# Mutations in a minibinder against a Thioclava DUF4174 domain-containing protein

Target, the DUF4174 domain-containing protein from Thioclava: MEGSMISGMKAGISAAMLCAVGAGVNPAMADESLIEPLVVSRGDLSEYLWTNRVVLIFAPSAQDPDYRVASEMIVERRSGLRERDIVVLAETAPEQGGVLRVKFGVDGFRMLLIGKDGGIKMDEPAPIPAETLFATIDAMPMRQREMGEN

Starting minibinder: SKQADKDFKEFLKIFTEAVKLFKGDALKKAKKALKDFEEKGNKLKDADAKINHMRESFKKFVLQFKEKFTPEIAKKIAQLQDILRKIFGPS

Predicted structure:
């Protein structure tokens, strides 16, 4: 049972959970849960299969202008993302050689939409506007079924 | 509905074929998962409940057994996924 403890420590707490924050409600904790770090060793998205849609964001750095545009949209449109069961995973450190970055052959900024069925639905070298993202999802029969259930 | 029953039978057939390809202790566990899937599925008369059962069972099976998938098992798993994609459409 030794391997599970070691894996838990590596994948456990992001540095952001330990950050002290100023007065008032801490939006950094909410923002942390909105955009999760794509773990370097993650080799597939089977955890999300038939449960969530996944937005994957790859950027050459956390300061990348396209990454900032995408991140700002995610924060602004969080309720629409949550309504559509979207999990956002981001990787901004190409030097770490993340498994999925290599598999997708990423160079520069890349933003993808992965459906609940695990299929690539969008794959763009630039930020996907929220209107385009939501319109694409809302046209899907599965999304229409979800909305009819509510 | 007749379509949900037809889809369930096709899914069960391929799921059975996939389980038979496991070896050793994984085979015992996969057979249990298959048995539980079939028993619950046969009791479900509502079409939506039946197709949701298929989807949830598939998700659990993949998460539990993916480290044991051989290329032949993965081929059967892909066939099961294709059935689900036809039922639910783009997702």
């Amino acid at each position: 049972m030794e391997g599970s403890m070691i894996s838990g420590m590596k994948a456990g707490i992001s540095a952001a959970m330990l950050c002290a924050v100023g007065a008032g409600v801490n939006p950094a904790m909410a923002d942390e849960s909105l955009i999760e770090p794509l773990v370097v060793s993650r080799g597939d998205l089977s955890e999300y299969l038939w449960t969530n849609r996944v937005v994957l964001i790859f950027a050459p750095s956390a300061q990348d202008p396209d990454y900032r545009v995408a991140s700002e949209m995610i924060v602004e449109r969080r309720s629409g993302l949550r309504e559509r069961d979207i999990v956002v995973l981001a990787e901004t450190a190409p030097e770490q050689g993340g498994v999925l970055r290599v598999k997708f052959g990423v160079d520069g900024f890349r933003m993808l939409l992965i459906g609940k069925d695990g299929g690539i639905k969008m794959d763009e070298p630039a930020p996907i506007p929220a209107e385009t993202l939501f319109a694409t999802i809302d046209a899907m029969p599965m999304r229409q079924r979800e909305m009819g259930e509510n | 509905s007749k379509q949900a029953d037809k889809d369930f039978k096709e899914f069960l057939k391929i799921f059975t074929e996939a389980v038979k390809l496991f070896k050793g202790d994984a085979l015992k566990k996969a057979k249990k998962a298959l048995k539980d899937f079939e028993e619950k599925g046969n009791k479900l008369k509502d079409a939506d409940a039946k197709i949701n059962h298929m989807r949830e069972s598939f998700k659990k099976f993949v998460l539990q057994f993916k480290e044991k998938f051989t290329p032949e098992i993965a081929k059967k798993i892909a066939q099961l996924q294709d059935i689900l994609r036809k039922i639910f459409g783009p997702s």

All structures and all changes in binding described here come from computation, not measurement.

## Contacts around target Trp50 and Asp117

Step 1 mutates binder Arg85 to Lys and Pro90 to Val. Arg85, in helix 4, forms a salt bridge and a backbone hydrogen bond with target Asp117, while Pro90, in the terminal loop, rests against target Met140 and Pro141. For binding, the pair is predicted to be inconsequential, so the starting design remains the reference, the best design so far. Lys85 touches Asp117 without either bond, and Val90 trades Pro141 for target Lys121. The effects may be small or may cancel.

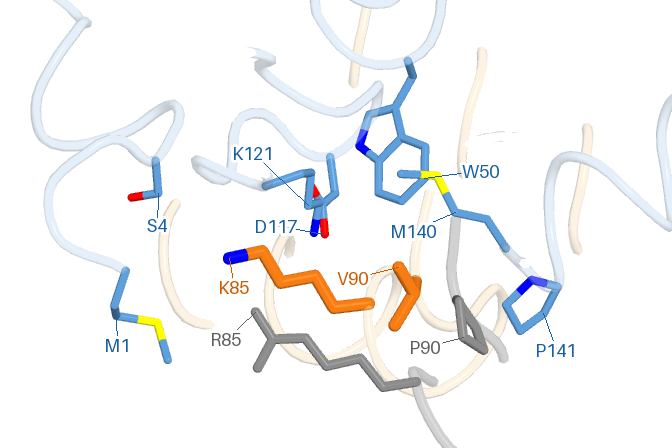
Arg85 to Lys and Pro90 to Val near target Asp117, Lys121, Met140 and Pro141, with old side chains gray, new ones orange and target residues blue. Each close-up shows one of several predicted models, with close polar atoms joined by dashes; the discussion ignores those that don't recur across predictions.

Step 2 mutates Arg55 (helix 3) and Phe88 (helix 4) to Leu. Both original side chains lie against target Trp50 and Met142. As modelled, the variant looks like a far worse binder than the reference. The pose shifts, and both leucines keep Trp50 but lose Met142. Together they may cover this hydrophobic patch too thinly.

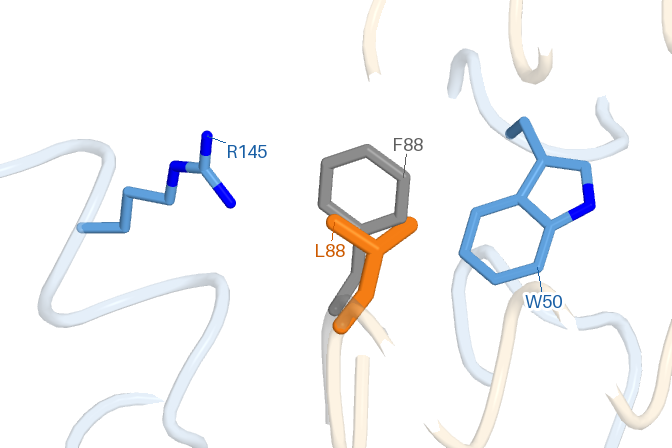
Phe88 to Leu near target Trp50 and Arg145, with the old binder superposed on the new pose.

Step 3 mutates Arg55 to Pro, again replacing a partner of target Trp50 and Met142, and Ala74 to Glu, at a helix 4 site without steady target contact. Given these mutations, the binder is predicted to bind better, and this variant becomes the reference. Pro55 touches only Trp50, and Glu74 has no steady partner. The pose shifts, letting binder Lys59 meet target Glu47 and hydrogen-bond to its backbone. Proline tends to bend helices and may cause this reseating, but neither mutation is tested alone.

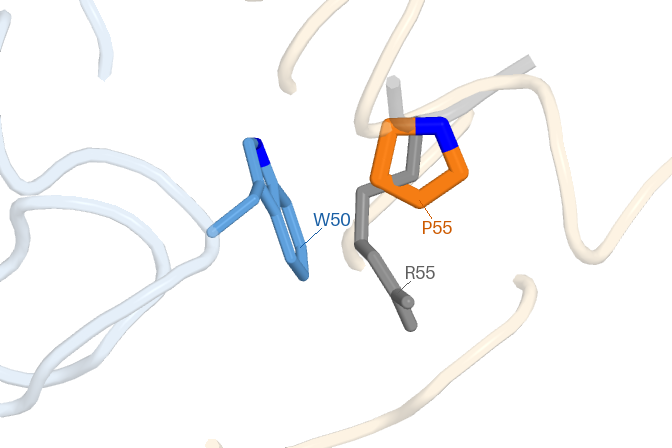
Arg55 to Pro beside target Trp50, with the old binder superposed on the new pose.

Step 4 mutates Pro55, which touches target Trp50, to Ile. Binding-wise, the variant is predicted to be severely impaired. Ile55 still meets Trp50, but binder Lys59 loses target Glu47, which binder Leu63 touches instead. This suggests that proline matters for positioning helix 3, beyond offering a hydrophobic surface.

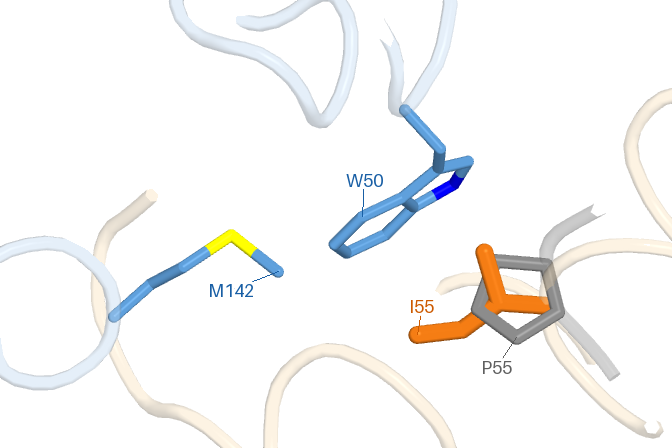
Pro55 to Ile near target Trp50 and Met142.

Step 5 mutates Arg85 to Lys and Phe88 to Leu, replacing the partners of target Asp117 and of target Trp50 and Met142, respectively. The change is expected to reduce affinity. Lys85 again loses its bonds to Asp117. Leu88 keeps both partners and adds a hydrogen bond from its backbone to target Arg145. The lost bonds, the missing aromatic ring or both could be responsible.

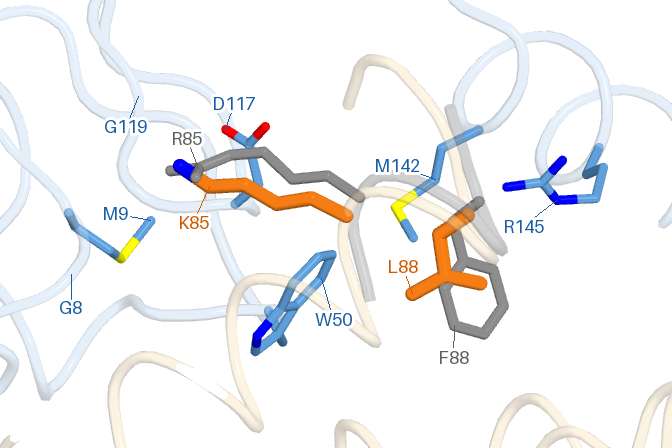
Arg85 to Lys and Phe88 to Leu near target Trp50, Asp117, Met142 and Arg145.

Step 6 mutates Glu74, which has no steady target contact, to Leu, and Arg85, which bonds to target Asp117, to Ala. For binding, the pair is predicted to be very harmful. Leu74 finds no partner, and Ala85 only grazes target Trp50. Leaving Asp117 without a long, positive side chain is a plausible cause, although Leu74 may contribute.

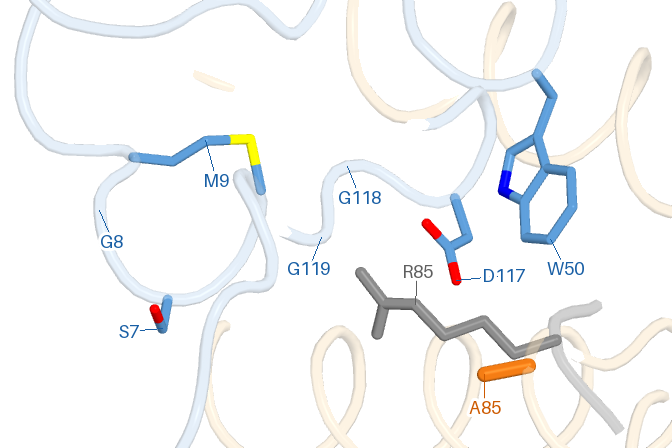
Arg85 to Ala near target Trp50 and Asp117.

## Polar contacts along target Asp44 to Thr51

Step 7 mutates Lys59 to Leu and Gln81 to Trp. Lys59, in helix 3, touches target Leu49 and hydrogen-bonds to Thr51 and the Glu47 backbone. Gln81, in helix 4, hydrogen-bonds to target Trp50 and the Asp117 backbone. The variant looks, by prediction, like a much worse binder than the reference. It cannot be placed reliably, so its contacts are unknown. A leucine side chain cannot hydrogen-bond, and tryptophan may be too bulky here.

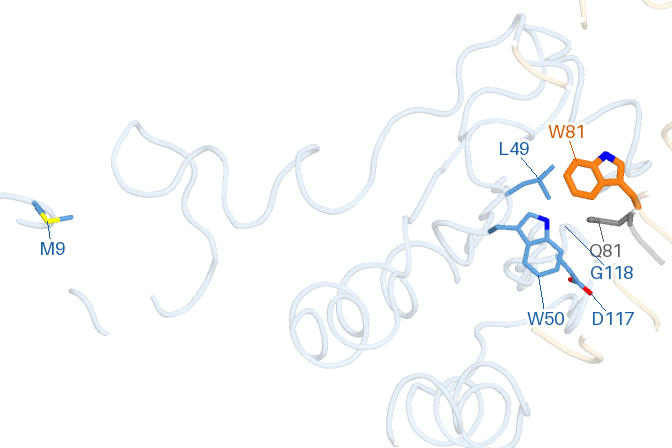
Gln81 to Trp near target Leu49, Trp50 and Asp117.

Step 8 mutates Lys66 to Met and Leu84 to Val. Lys66, in helix 3, forms a salt bridge with target Asp44 and a hydrogen bond with Ser46, while Leu84, in helix 4, leans on target Trp50. With these mutations, the binder is expected to bind far worse. No dependable pose emerges. Methionine has roughly lysine's length without its charge, and the shorter valine may fall short of Trp50.

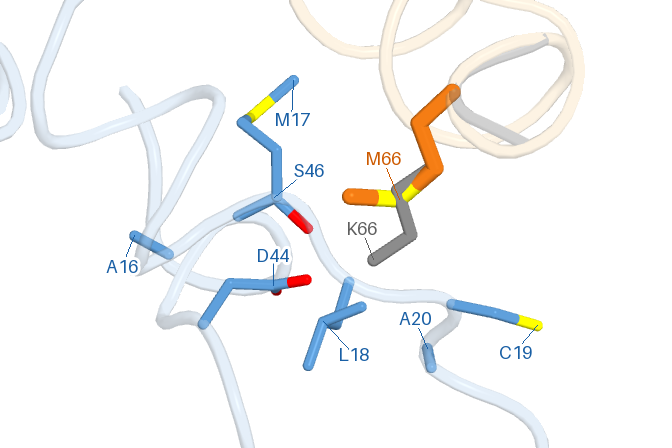
Lys66 to Met near target Asp44 and Ser46, with the variant superposed on the earlier pose.

Step 9 mutates Lys66, the partner of target Asp44 and Ser46, to Ala, and Glu74, which has no steady partner, to Asp. Predicted binding is greatly impaired, and the pose is again uncertain. Removal of the Lys66 charge is shared with step 8 and is the likeliest explanation, though neither step isolates it.

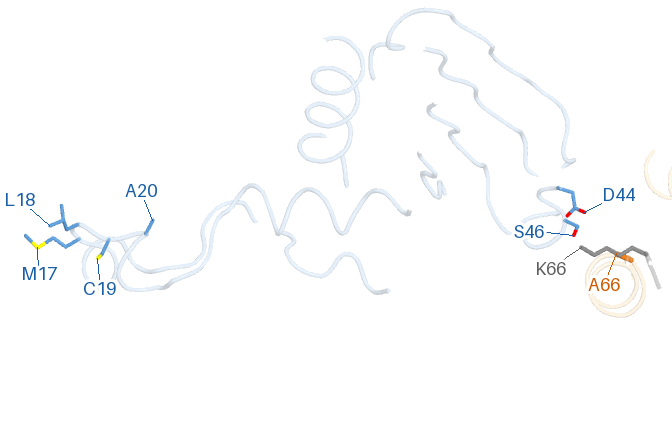
Lys66 to Ala near target Asp44 and Ser46.

## Helix 2, outside the contact surface

Step 10 mutates Asp25, which makes no steady target contact, to Glu. The change is predicted to enhance affinity and is carried into the reference. Glu25 has no steady contact either, so the interface does not explain the gain. Glutamate suits helices better than aspartate and may steady the fold.

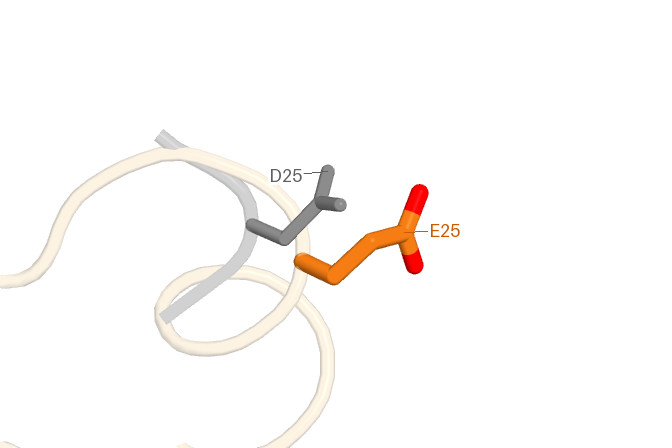
Asp25 to Glu, with no target residue close enough to be drawn.

## Helices 3 and 4 and the terminal loop

Step 11 mutates Lys59 to Phe and Phe88 to Met. Lys59 hydrogen-bonds to target Glu47 and Thr51, and Phe88 now contacts target Trp50, Met142 and Arg145. For binding, the pair is computed to be very harmful. Phe59 lies against Glu47, Leu49 and Thr51 without hydrogen bonds, and binder Lys66 loses target Asp44 and Ser46. Met88 keeps Trp50 and Met142, and binder Asp48 and Ile51 reach target Arg145. These new contacts apparently cannot replace the polar anchors of helix 3.

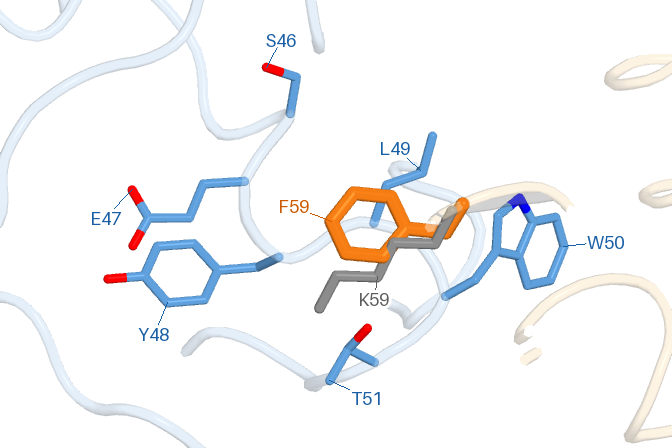
Lys59 to Phe near target Glu47, Leu49 and Thr51, with the old binder superposed on the new pose.

Step 12 mutates Arg85, which bonds to target Asp117, to Asp, and Pro90, which adjoins target Met140 and Pro141, to Lys. As modelled, this looks like a far worse binder than the reference. Its placement is unresolved. Repulsion is a reasonable inference, since Asp85 would face target Asp117 and Lys90 would approach target Lys121.

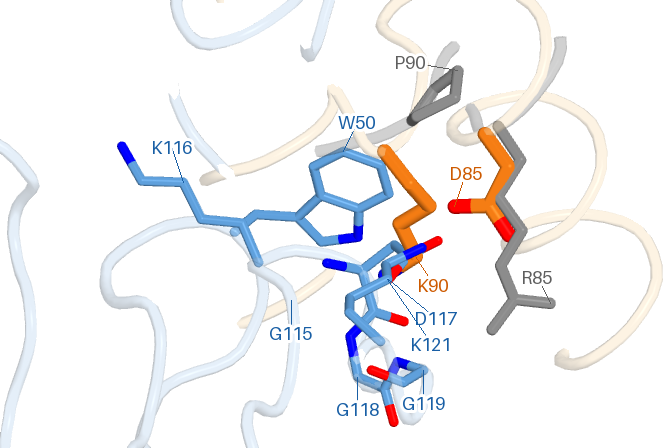
Arg85 to Asp and Pro90 to Lys near target Asp117 and Lys121, with the variant superposed on the earlier pose.

Step 13 mutates Pro55 to Val and Phe88 to Met. Both original residues touch target Trp50, and Phe88 also meets Met142 and Arg145. So altered, the binder is predicted to bind much worse. Both replacements keep Trp50, but Met88 loses Arg145 and the pose shifts. Binder Lys59 moves from target Glu47 toward Trp50, and binder Leu63 leaves target Ser46. The loss of Glu47 echoes step 4, implicating the missing proline, though Met88 may share the cost.

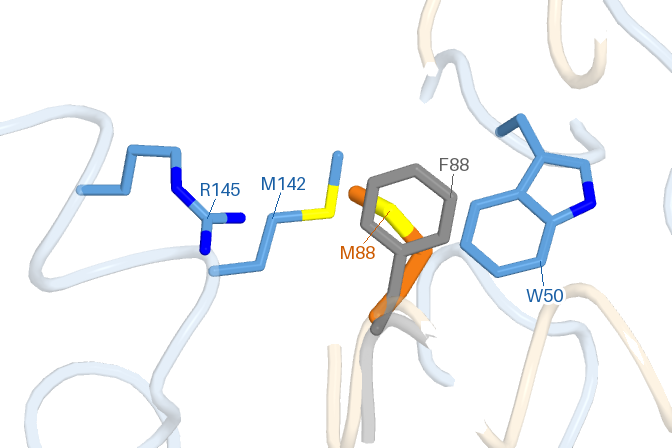
Phe88 to Met near target Trp50, Met142 and Arg145, with the old binder superposed on the new pose.

Step 14 mutates Gln81 to Asn and Pro90 to Asp. Gln81 hydrogen-bonds to target Trp50 and Asp117, while Pro90 touches target Met140 and Pro141 and pairs its backbone with that of Met142. Predicted binding is improved, and both mutations enter the reference. Asn81 keeps the hydrogen bonds and adds contact with target Ile6, and binder Arg85 gains target Trp50. Asp90 gives up Pro141 but keeps the backbone pairing and forms a salt bridge with target Lys121. These gains seem to outweigh its nearness to the like-charged Asp117, although credit cannot be divided between the mutations.

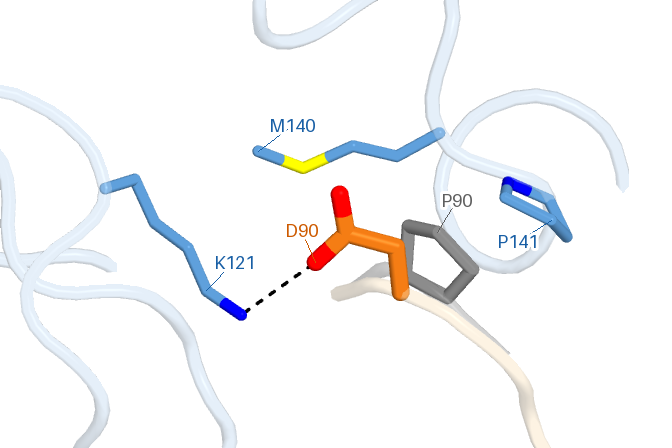
Pro90 to Asp near target Lys121, Met140 and Pro141, with the old binder superposed on the new pose.

Step 15 mutates Leu63, which sits in helix 3 against target Ser46 and Glu47, to Trp. The change is expected to reduce affinity, and the reference stands. Trp63 retains only Glu47, while binder Lys59 loses that residue and binder Arg85 loses target Trp50. The large ring probably disturbs the seating of its neighbors.

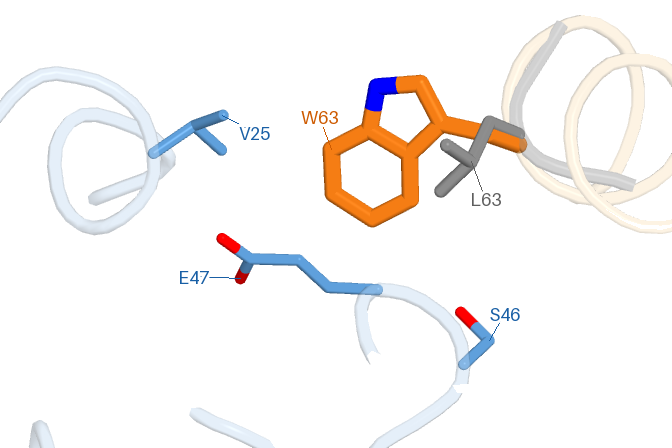
Leu63 to Trp near target Ser46 and Glu47, with the old binder superposed on the new pose.

## The interface as a whole

The best design, from step 14, carries Asp25 to Glu, Arg55 to Pro, Ala74 to Glu, Gln81 to Asn and Pro90 to Asp. It is predicted to bind far better than the starting design, with a confidently modelled interface in which Glu74 now touches target Lys10.

Final sequence: SKQADKDFKEFLKIFTEAVKLFKGEALKKAKKALKDFEEKGNKLKDADAKINHMPESFKKFVLQFKEKFTPEIEKKIAQLNDILRKIFGDS

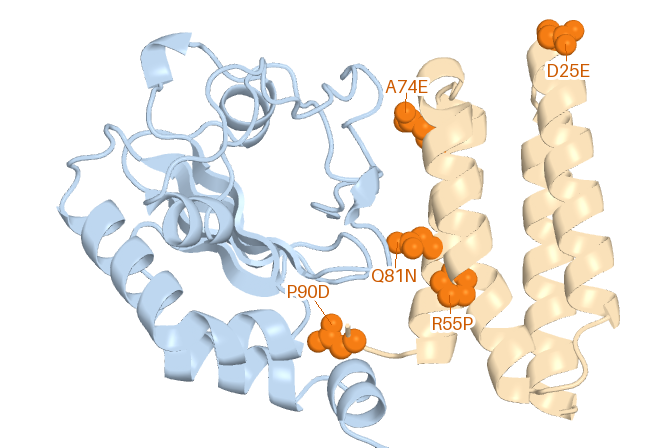
The final complex, with the target pale blue, the binder pale orange and side chains that differ from the start as orange spheres.

The predictions favor surrounding target Trp50 with hydrophobic binder residues, namely Pro55, Phe58, Leu84 and Phe88, the last also covering target Met142. Proline at 55 appears to serve through geometry, and leucine suits 63 better than tryptophan.

Around this center, they favor matched polar partners: Lys59 for target Glu47 and Thr51, Lys66 for Asp44 and Ser46, an amide at 81 for Trp50 and Asp117, Arg85 for Asp117, and Asp90 for Lys121. The terminal loop also pairs its backbone with target Met142 and Lys116, and glutamate is preferred to aspartate at binder position 25.

They disfavor branched replacements for Pro55, hydrophobic replacements for either lysine, a short or acidic residue at 85, and aliphatic replacements for Phe88. Except for Pro55 to Ile, these cautions rest on paired mutations and are correspondingly less certain.